Client: Which surface of the target, cystatin-B from Cyprinoidei, does this antibody Fv cover? Here are the sequences.

Target: MPGGFTSVRPVTPEVTNICLKVKSDIEEKAGTNFEVYTPLSFASQVVQGTNYRVKVNVGGDACVHAMIFEALPVYGGKLTVTRVQYPKSLCDPLIRF

Starting Fv: VH: EVQLVESGGGLVQPGGSLRLSCAASGFTFSKHNIHWVRQAPGKGLEWVASINVKRGTTSYADSVKGRFTISADTSKNTAYLQMNSLRAEDTAVYYCARNNPRLPGPLFAYWGQGTLVTVSS VL: DIQMTQSPSSLSASVGDRVTITCRASQSVSSWLAWYQQKPGKAPKLLIYSASSLASGVPSRFSGSRSGTDFTLTISSLQPEDFATYYCQQVNTDNPFGATFGQGTKVEIK

Modelled complex:
Amino acid sequence: MPGGFTSVRPVTPEVTNICLKVKSDIEEKAGTNFEVYTPLSFASQVVQGTNYRVKVNVGGDACVHAMIFEALPVYGGKLTVTRVQYPKSLCDPLIRF
Amino acid sequence: EVQLVESGGGLVQPGGSLRLSCAASGFTFSKHNIHWVRQAPGKGLEWVASINVKRGTTSYADSVKGRFTISADTSKNTAYLQMNSLRAEDTAVYYCARNNPRLPGPLFAYWGQGTLVTVSS
Amino acid sequence: DIQMTQSPSSLSASVGDRVTITCRASQSVSSWLAWYQQKPGKAPKLLIYSASSLASGVPSRFSGSRSGTDFTLTISSLQPEDFATYYCQQVNTDNPFGATFGQGTKVEIK
């Protein structure tokens, strides 16, 4: 059953790992290669799987915001980057796309 | 020294084609994004097209989508803009630009001198 | 797409004047804005990025600031070489290759 997104929280080790696994997919949609890639914060939404809205610092004041879908374990837990917003600033709120 | 040199501009009739070249030097061409930005006489700047040379990923302004194709040849350190089905409103100075890789986004830190394209009967 | 509205479209000023130029974004989704200077017959030159950061070699009389969707370029004491056209540029975050420019502000000698 879908719910709303949670409040924004600092990344956990699990969310950090998700961000790292999809780095190349985020770079492709952002149109650049990130030398600095530090996940900062996220919000999540339970659907048939989980949507993550993430903020990743990519150097200095610059960030990328991404939407990542994680499928349920029964479907292999596949990660899909569905949307990217770039560039964003550190102070740009992590809001709905 | 980073250099971008545009060439291939000229006079062409509506419906015609031109290919612009952007010869690059002073940097590792395959590691950068190359952009075309145009300026109609007496008017402002308009982004046209971009390519991530390493990935081959391209993007176009709606005004040129389907008519223009950006490409890159890493063996020649040159980007191209193939312009087809040209219209009078495509008349402009076409600049080639490059990002600064230490700054995010399409930030046009380096520019060529431009090449003029005139589309008229 | 994001529309950028610059004001004024032109202004006349004297050497030594404080000049301000405003750029307003149609949407409040990105804080990433750049300013460019263009002299006649020349390519544009990057002045400011990320709303307030000076590009390399740009004199300190130039500054940028942000208030909501309004971005301001200020020249604290106008010099003869500052008579030019100024463009703001915001990044379209949904098309990270692309950019949207304001229509320009021409700064002329009074």
């Amino acid at each position: 059953m879908p719910g709303g997104f949670t409040s924004v929280r600092p990344v956990t080790p699990e969310v950090t790992n998700i961000c790292l696994k999809v780095k190349s997919d985020i770079e492709e949609k952002a149109g650049t290669n990130f030398e600095v890639y530090t996940p900062l914060s996220f919000a999540s939404q339970v659907v048939q799987g989980t949507n993550y809205r993430v903020k990743v610092n990519v150097g200095g004041d610059a960030c990328v915001h991404a939407m990542i879908f994680e499928a349920l374990p029964v479907y292999g837990g596949k990660l899909t980057v569905t949307r990217v917003q770039y560039p964003k600033s550190l102070c740009d709120p992590l809001i709905r796309f | 020294e980073v250099q971008l040199v545009e060439s291939g501009g000229g006079l062409v009739q509506p419906g015609g084609s031109l290919r612009l070249s952007c010869a690059a030097s002073g940097f590792t061409f395959s590691k950068h994004n190359i952009h075309w930005v145009r300026q109609a006489p007496g008017k402002g700047l308009e982004w046209v097209a971009s390519i991530n040379v390493k990935r081959g990923t391209t993007s176009y302004a709606d005004s040129v989508k389907g008519r223009f194709t950006i490409s890159a040849d890493t063996s020649k350190n040159t980007a191209y803009l193939q312009m087809n089905s040209l219209r009078a409103e495509d008349t402009a100075v076409y600049y080639c630009a490059r990002n600064n890789p230490r700054l995010p986004g399409p930030l046009f830190a380096y520019w060529g001198q431009g090449t003029l394209v005139t589309v008229s009967s | 797409d994001i529309q950028m509205t610059q004001s004024p479209s032109s202004l006349s000023a004297s050497v030594g004047d404080r000049v301000t130029i405003t750029c307003r974004a149609s949407q409040s989704v990105s804080s990433w804005l750049a300013w460019y200077q263009q002299k006649p017959g020349k390519a544009p030159k990057l002045l400011i990025y990320s709303a307030s950061s000076l590009a390399s070699g740009v004199p300190s009389r130039f500054s940028g600031s942000r208030s909501g969707t309004d971005f301001t370029l200020t020249i604290s004491s106008l010099q003869p070489e500052d008579f030019a056209t100024y463009y703001c540029q915001q990044v379209n975050t949904d098309n990270p290759f692309g950019a949207t420019f304001g229509q320009g502000t021409k700064v002329e000698i009074k």

Consultant: It covers the end of a helix around E27 to A30, the following loop from G31, and a strand and loop from R83 to S89, with A62 nearby. Numbering is sequential along each chain, and binder residues are marked heavy or light. Every structure and binding effect here is computed, not measured.

Client: In the first round, how do heavy R55K and light P96I alter the interaction?

Consultant: The predicted interaction is about the same, so the starting design remains our template, the best so far. Heavy K55 trades arginine's salt bridge to target E27 and hydrogen bond to N33 for a bond to S24. Light I96 keeps target A30 but loses Y86. New hydrogen bonds elsewhere may compensate.

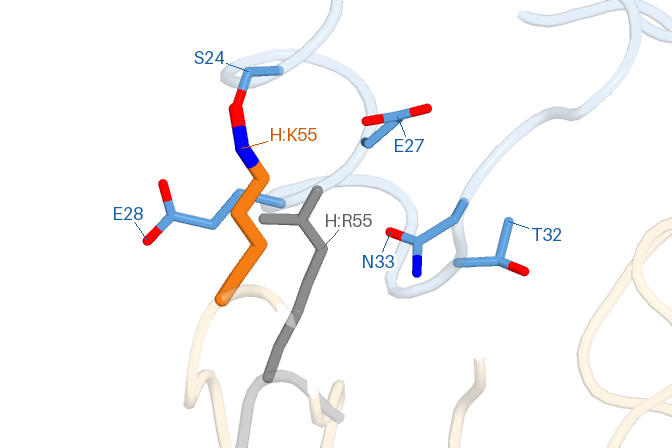
Heavy R55K near target S24, E27 and N33, with the old side chain gray, the new one orange and target residues blue. Only one of the repeated predictions is pictured each time, with dashes for its possible hydrogen bonds; a bond that most other predictions lack is treated as absent in the text.

Client: Is light S31Q with light W32L a downgrade from the template?

Consultant: Yes, a large predicted downgrade, with no reliable placement of the binder. In the template, light S31 hydrogen-bonds to target S89, and light W32 lies against A62 and P87. Leucine may be too small to replace that broad ring, though glutamine could also be responsible.

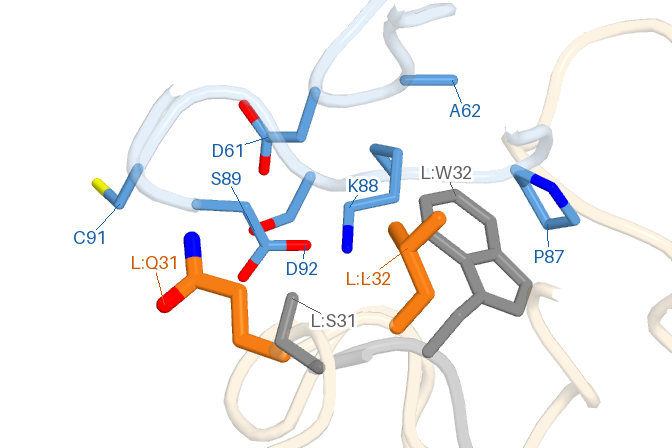
Light W32L and S31Q near target A62, P87 and S89.

Client: Predict the consequence of heavy N52M and light T93S for engagement.

Consultant: Probably stronger engagement, and this becomes the template. Heavy M52 rests against target G31 and T32, which asparagine only grazed. Light S93, a methyl group smaller, gives up target K88 but keeps Q85 and the backbone hydrogen bond to Y86. Either replacement could supply the gain.

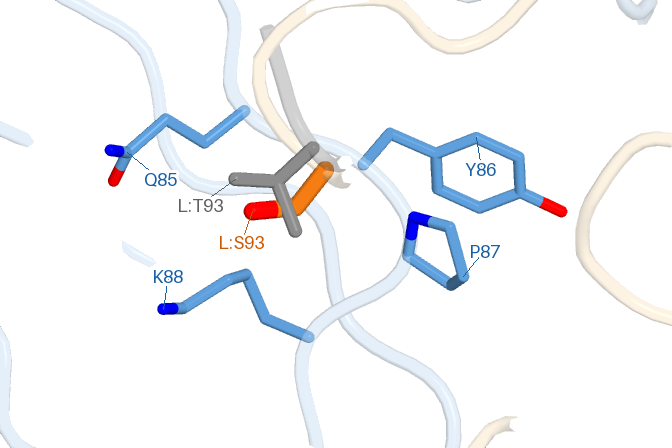
Light T93S beside target Q85, Y86 and K88.

Client: What are light W32S and light S93M likely to do to binding?

Consultant: Likely diminish it. Light W32 spans target A62 and P87 through S89, whereas little serine reaches only P87. Light M93 keeps the backbone bond to target Y86 but loses the close fit against Q85 and Y86. Both changes plausibly thin the coverage of this loop.

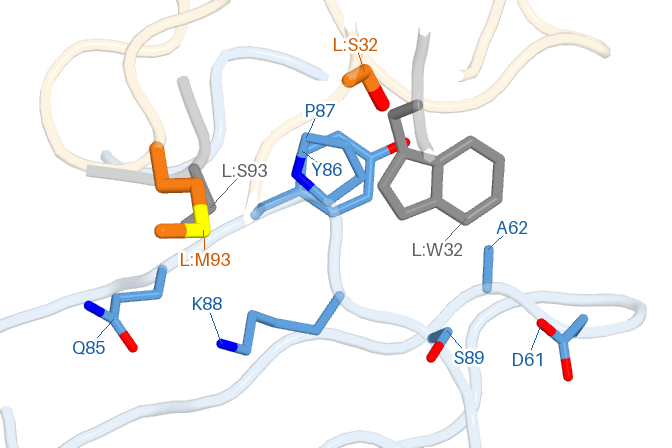
Light S93M and W32S along target Q85 to S89.

Client: How do heavy F29I and light S93N change the interaction?

Consultant: It weakens in the prediction. Light N93 hydrogen-bonds to the backbone of target P87 but loses serine's backbone pairing with Y86, perhaps a poor exchange. Heavy 29 has no lasting target contact either way, though it could affect the shape of its own loop.

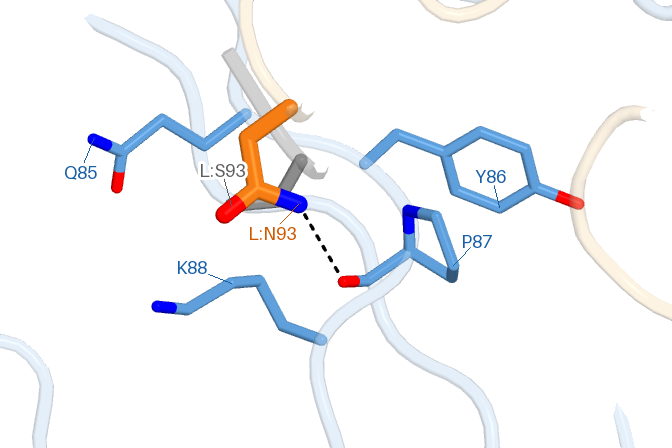
Light S93N beside target Q85, Y86 and P87.

Client: Should heavy N33R with light P96T count as a downgrade?

Consultant: Yes, a severe one by the prediction. Heavy R33 loses asparagine's hydrogen bond to the target G31 backbone and only brushes the surface. Light T96 gains bonds to the backbone of target K29 and A30, but heavy R55 switches from E27 to E28, and other packing disappears. The long arginine may fit poorly, or proline's rigidity may be missed.

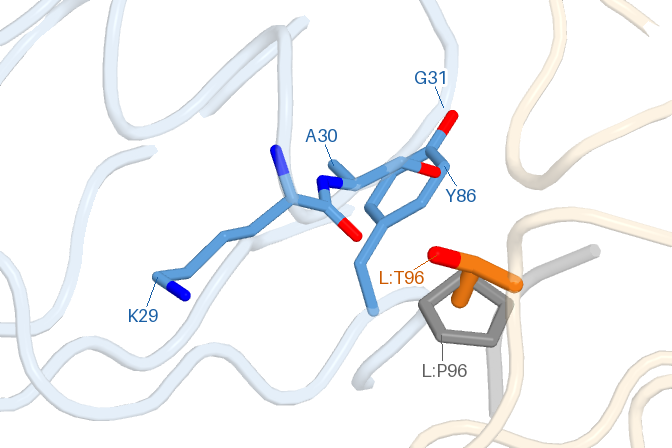
Light P96T near target K29, A30 and Y86.

Client: What follows for engagement from heavy R55W and light S93I?

Consultant: Probably weaker engagement. Heavy W55 still leans on target E28 but loses the E27 salt bridge and the bonds to S24 and N33. An uncharged ring seems ill suited to this acidic helix. Light I93 adds contact with target P87, while light P96 loses Y86.

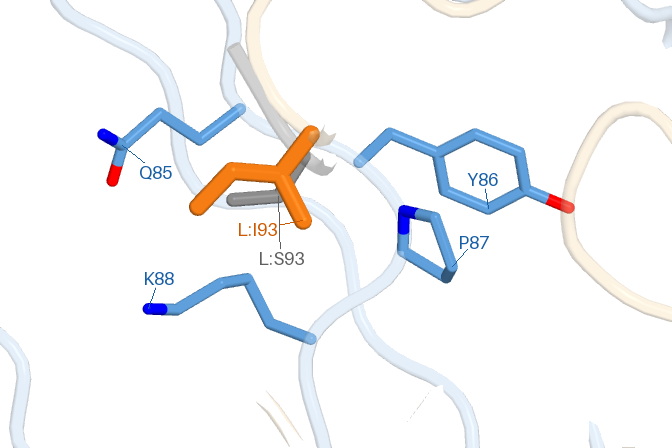
Light S93I beside target Q85, Y86 and P87.

Client: What might heavy N33Y and heavy P106I do to binding?

Consultant: Likely enhance it, giving a new template. Where asparagine bonded to the target G31 backbone, heavy Y33 lays its ring over G31 and T32 and hydrogen-bonds to the backbone of E27 and E28. Heavy I106 also reaches G31, unlike proline. Glycine has no side chain, so it plausibly welcomes such cover. Heavy M52 shifts to target E28, and heavy R55 gains salt bridges with D25 and E28.

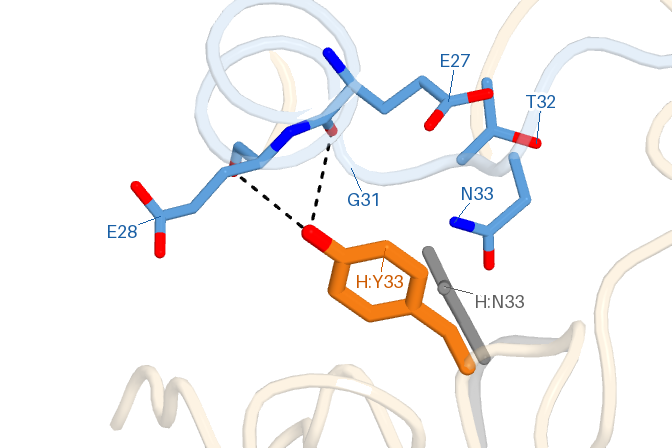
Heavy N33Y near target E27, E28, G31 and T32, with the old binder laid onto the new pose.

Client: State how heavy I106V and light S93D alter the interaction.

Consultant: The modelled interaction is greatly diminished. Yet heavy V106 still touches target G31, and light D93 keeps the Y86 backbone bond and gains a salt bridge with K88. Serine's bond to the P87 backbone goes, as does heavy M52's contact with E28. Partly burying a charge may be costly, but the contacts hardly explain so large a drop.

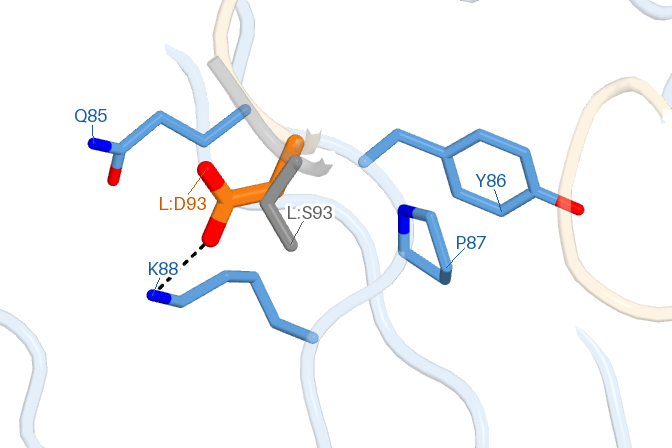
Light S93D beside target Y86, P87 and K88.

Client: Would heavy Y33N with light S93T be a step down?

Consultant: Yes, a predicted step down. Both restore starting residues. Heavy N33 returns to the target G31 backbone, giving up tyrosine's wider reach, and heavy I106 loses G31. Light T93 keeps its bond to target Y86 but drops the one to P87. This supports tyrosine and serine as a pair without separating them.

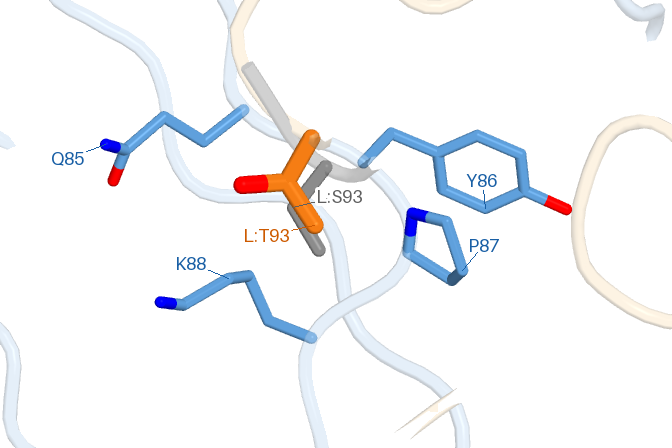
Light S93T beside target Y86 and P87.

Client: Predict the effect of heavy G105F and light N92Y on engagement.

Consultant: Probably far weaker engagement, and the model cannot settle on a bound arrangement. Heavy G105 hydrogen-bonds through its backbone to target Y86, which light N92 just skims. Two added rings may crowd that spot, or the heavy loop may need glycine's flexibility.

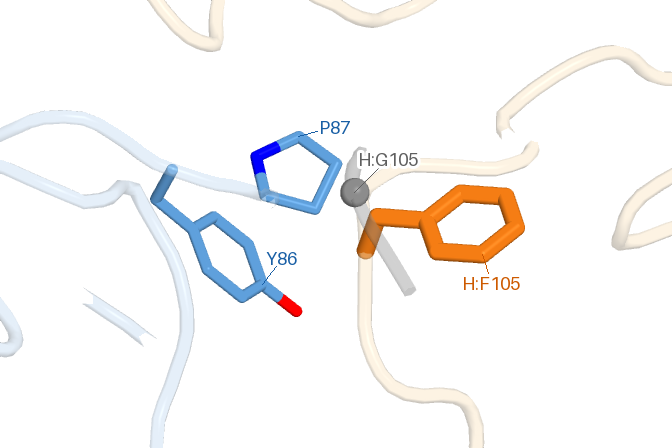
Heavy G105F near target Y86 and P87.

Client: What are heavy M52N and light F97L likely to do?

Consultant: Likely strengthen binding, so the template takes both. Heavy N52 exchanges methionine's contact with target E28 for a hydrogen bond to target N33, and heavy K54 gains a salt bridge with E27. Light L97 touches target G31 as phenylalanine did. Methionine arrived in an earlier favorable pair, so it may never have helped, or the preference may have changed with heavy Y33 present.

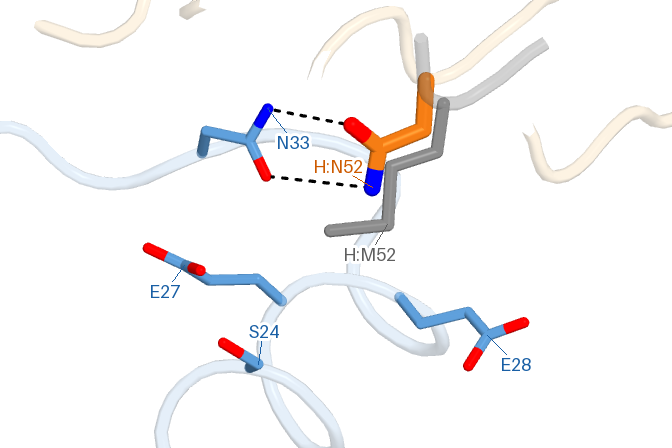
Heavy M52N near target E27, E28 and N33.

Client: How do heavy H32Y and light V91T affect the interaction?

Consultant: They leave it essentially unaltered in the model, and the template stays. Heavy Y32 hydrogen-bonds to target E35, which histidine scarcely reached, while the more polar light T91 loosens valine's contact with target P87. Gains and losses may cancel.

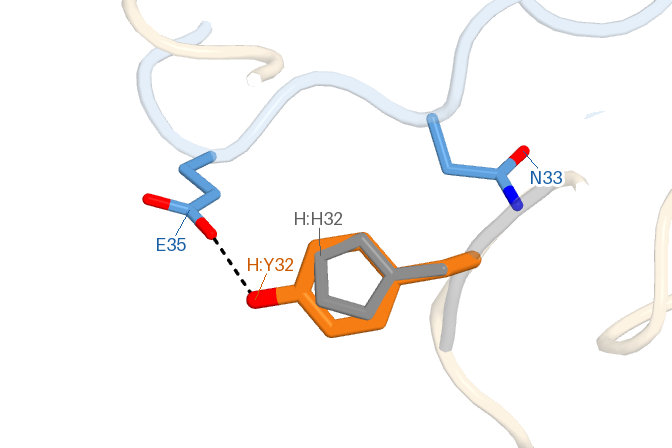
Heavy H32Y near target N33 and E35.

Client: Is heavy S30R with light S53T a downgrade?

Consultant: No, a predicted lateral move, so neither is kept. Neither position holds a steady contact with the target before or after, which probably explains the indifference.

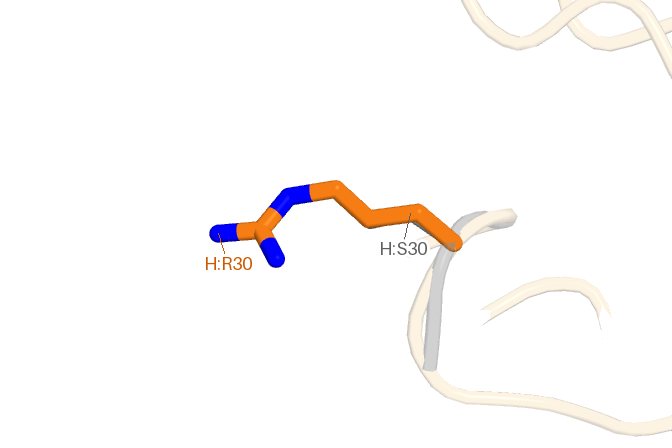
Heavy S30R, with no target residue close enough to draw.

Client: What consequence do heavy R102H and light S93N have for engagement?

Consultant: Probably weaker engagement. Heavy H102 still touches target E35, but a hydrogen bond replaces the salt bridge, as expected of a mostly neutral side chain. Light N93 keeps serine's bonds to target Y86 and P87. That points tentatively to the lost charge, although heavy Y33 and L103 also lose hydrogen bonds.

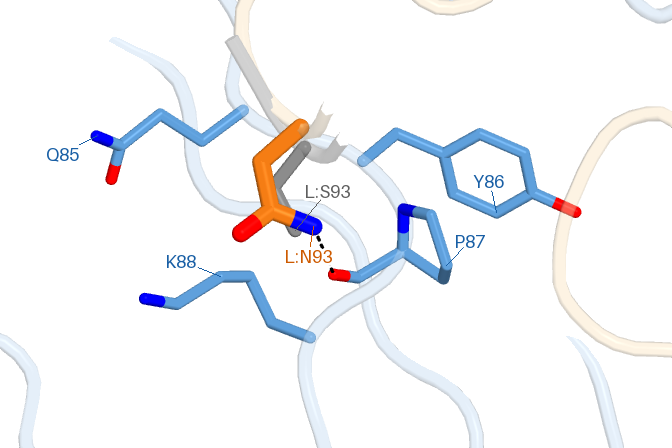
Light S93N beside target Y86 and P87.

Client: And what should heavy K54S with light W32F do to binding?

Consultant: Likely reduce it. Heavy S54 is short and uncharged, losing the salt bridge to target E27 and most contact with N33. Light F32 still covers target P87 to S89, but lacks the ring NH with which tryptophan can bond to the P87 backbone. Either loss could matter.

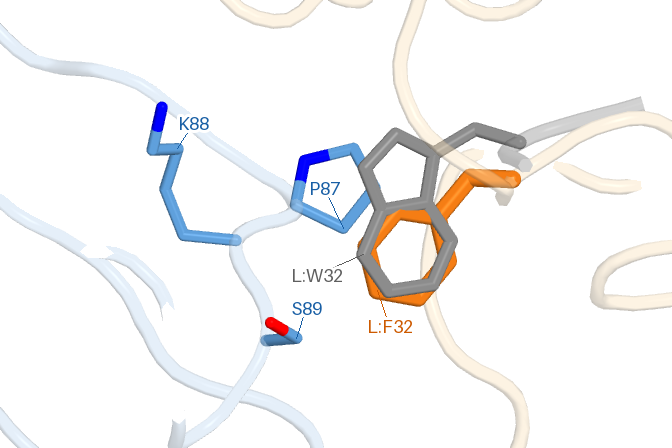
Light W32F against target P87, K88 and S89.

Client: Which design is best overall?

Consultant: The template from round twelve, carrying heavy N33Y and P106I and light T93S and F97L, with heavy 52 back to asparagine. Its predicted binding is far better than the start's, and its interface is modelled with confidence.

Final Fv: VH: EVQLVESGGGLVQPGGSLRLSCAASGFTFSKHYIHWVRQAPGKGLEWVASINVKRGTTSYADSVKGRFTISADTSKNTAYLQMNSLRAEDTAVYYCARNNPRLPGILFAYWGQGTLVTVSS VL: DIQMTQSPSSLSASVGDRVTITCRASQSVSSWLAWYQQKPGKAPKLLIYSASSLASGVPSRFSGSRSGTDFTLTISSLQPEDFATYYCQQVNSDNPLGATFGQGTKVEIK

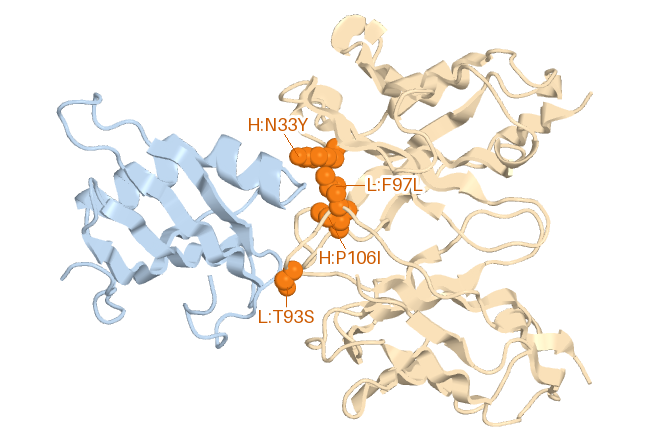
The whole final complex, with the target pale blue, the binder pale orange and side chains that differ from the start as orange spheres.

Client: So what does this target want from a binder?

Consultant: The predictions favor positive side chains facing its acidic residues: heavy K54 at E27, heavy R55 at D25 and E28, and heavy R102 at E35, with light D94 opposite target R83. Over target G31 to N33, they favor tyrosine at heavy 33, nonpolar cover from heavy I106 and light L97, and a hydrogen bond from heavy N52. Around target Y86 to S89, they favor tryptophan at light 32, small serine at light 93, glycine at heavy 105 and preserved backbone hydrogen bonds.

They disfavor removing those positive charges, shrinking light W32, crowding target Y86, and putting arginine at heavy 33 or a larger or acidic residue at light 93. Every replacement comes paired with another, so each single-position preference remains an inference.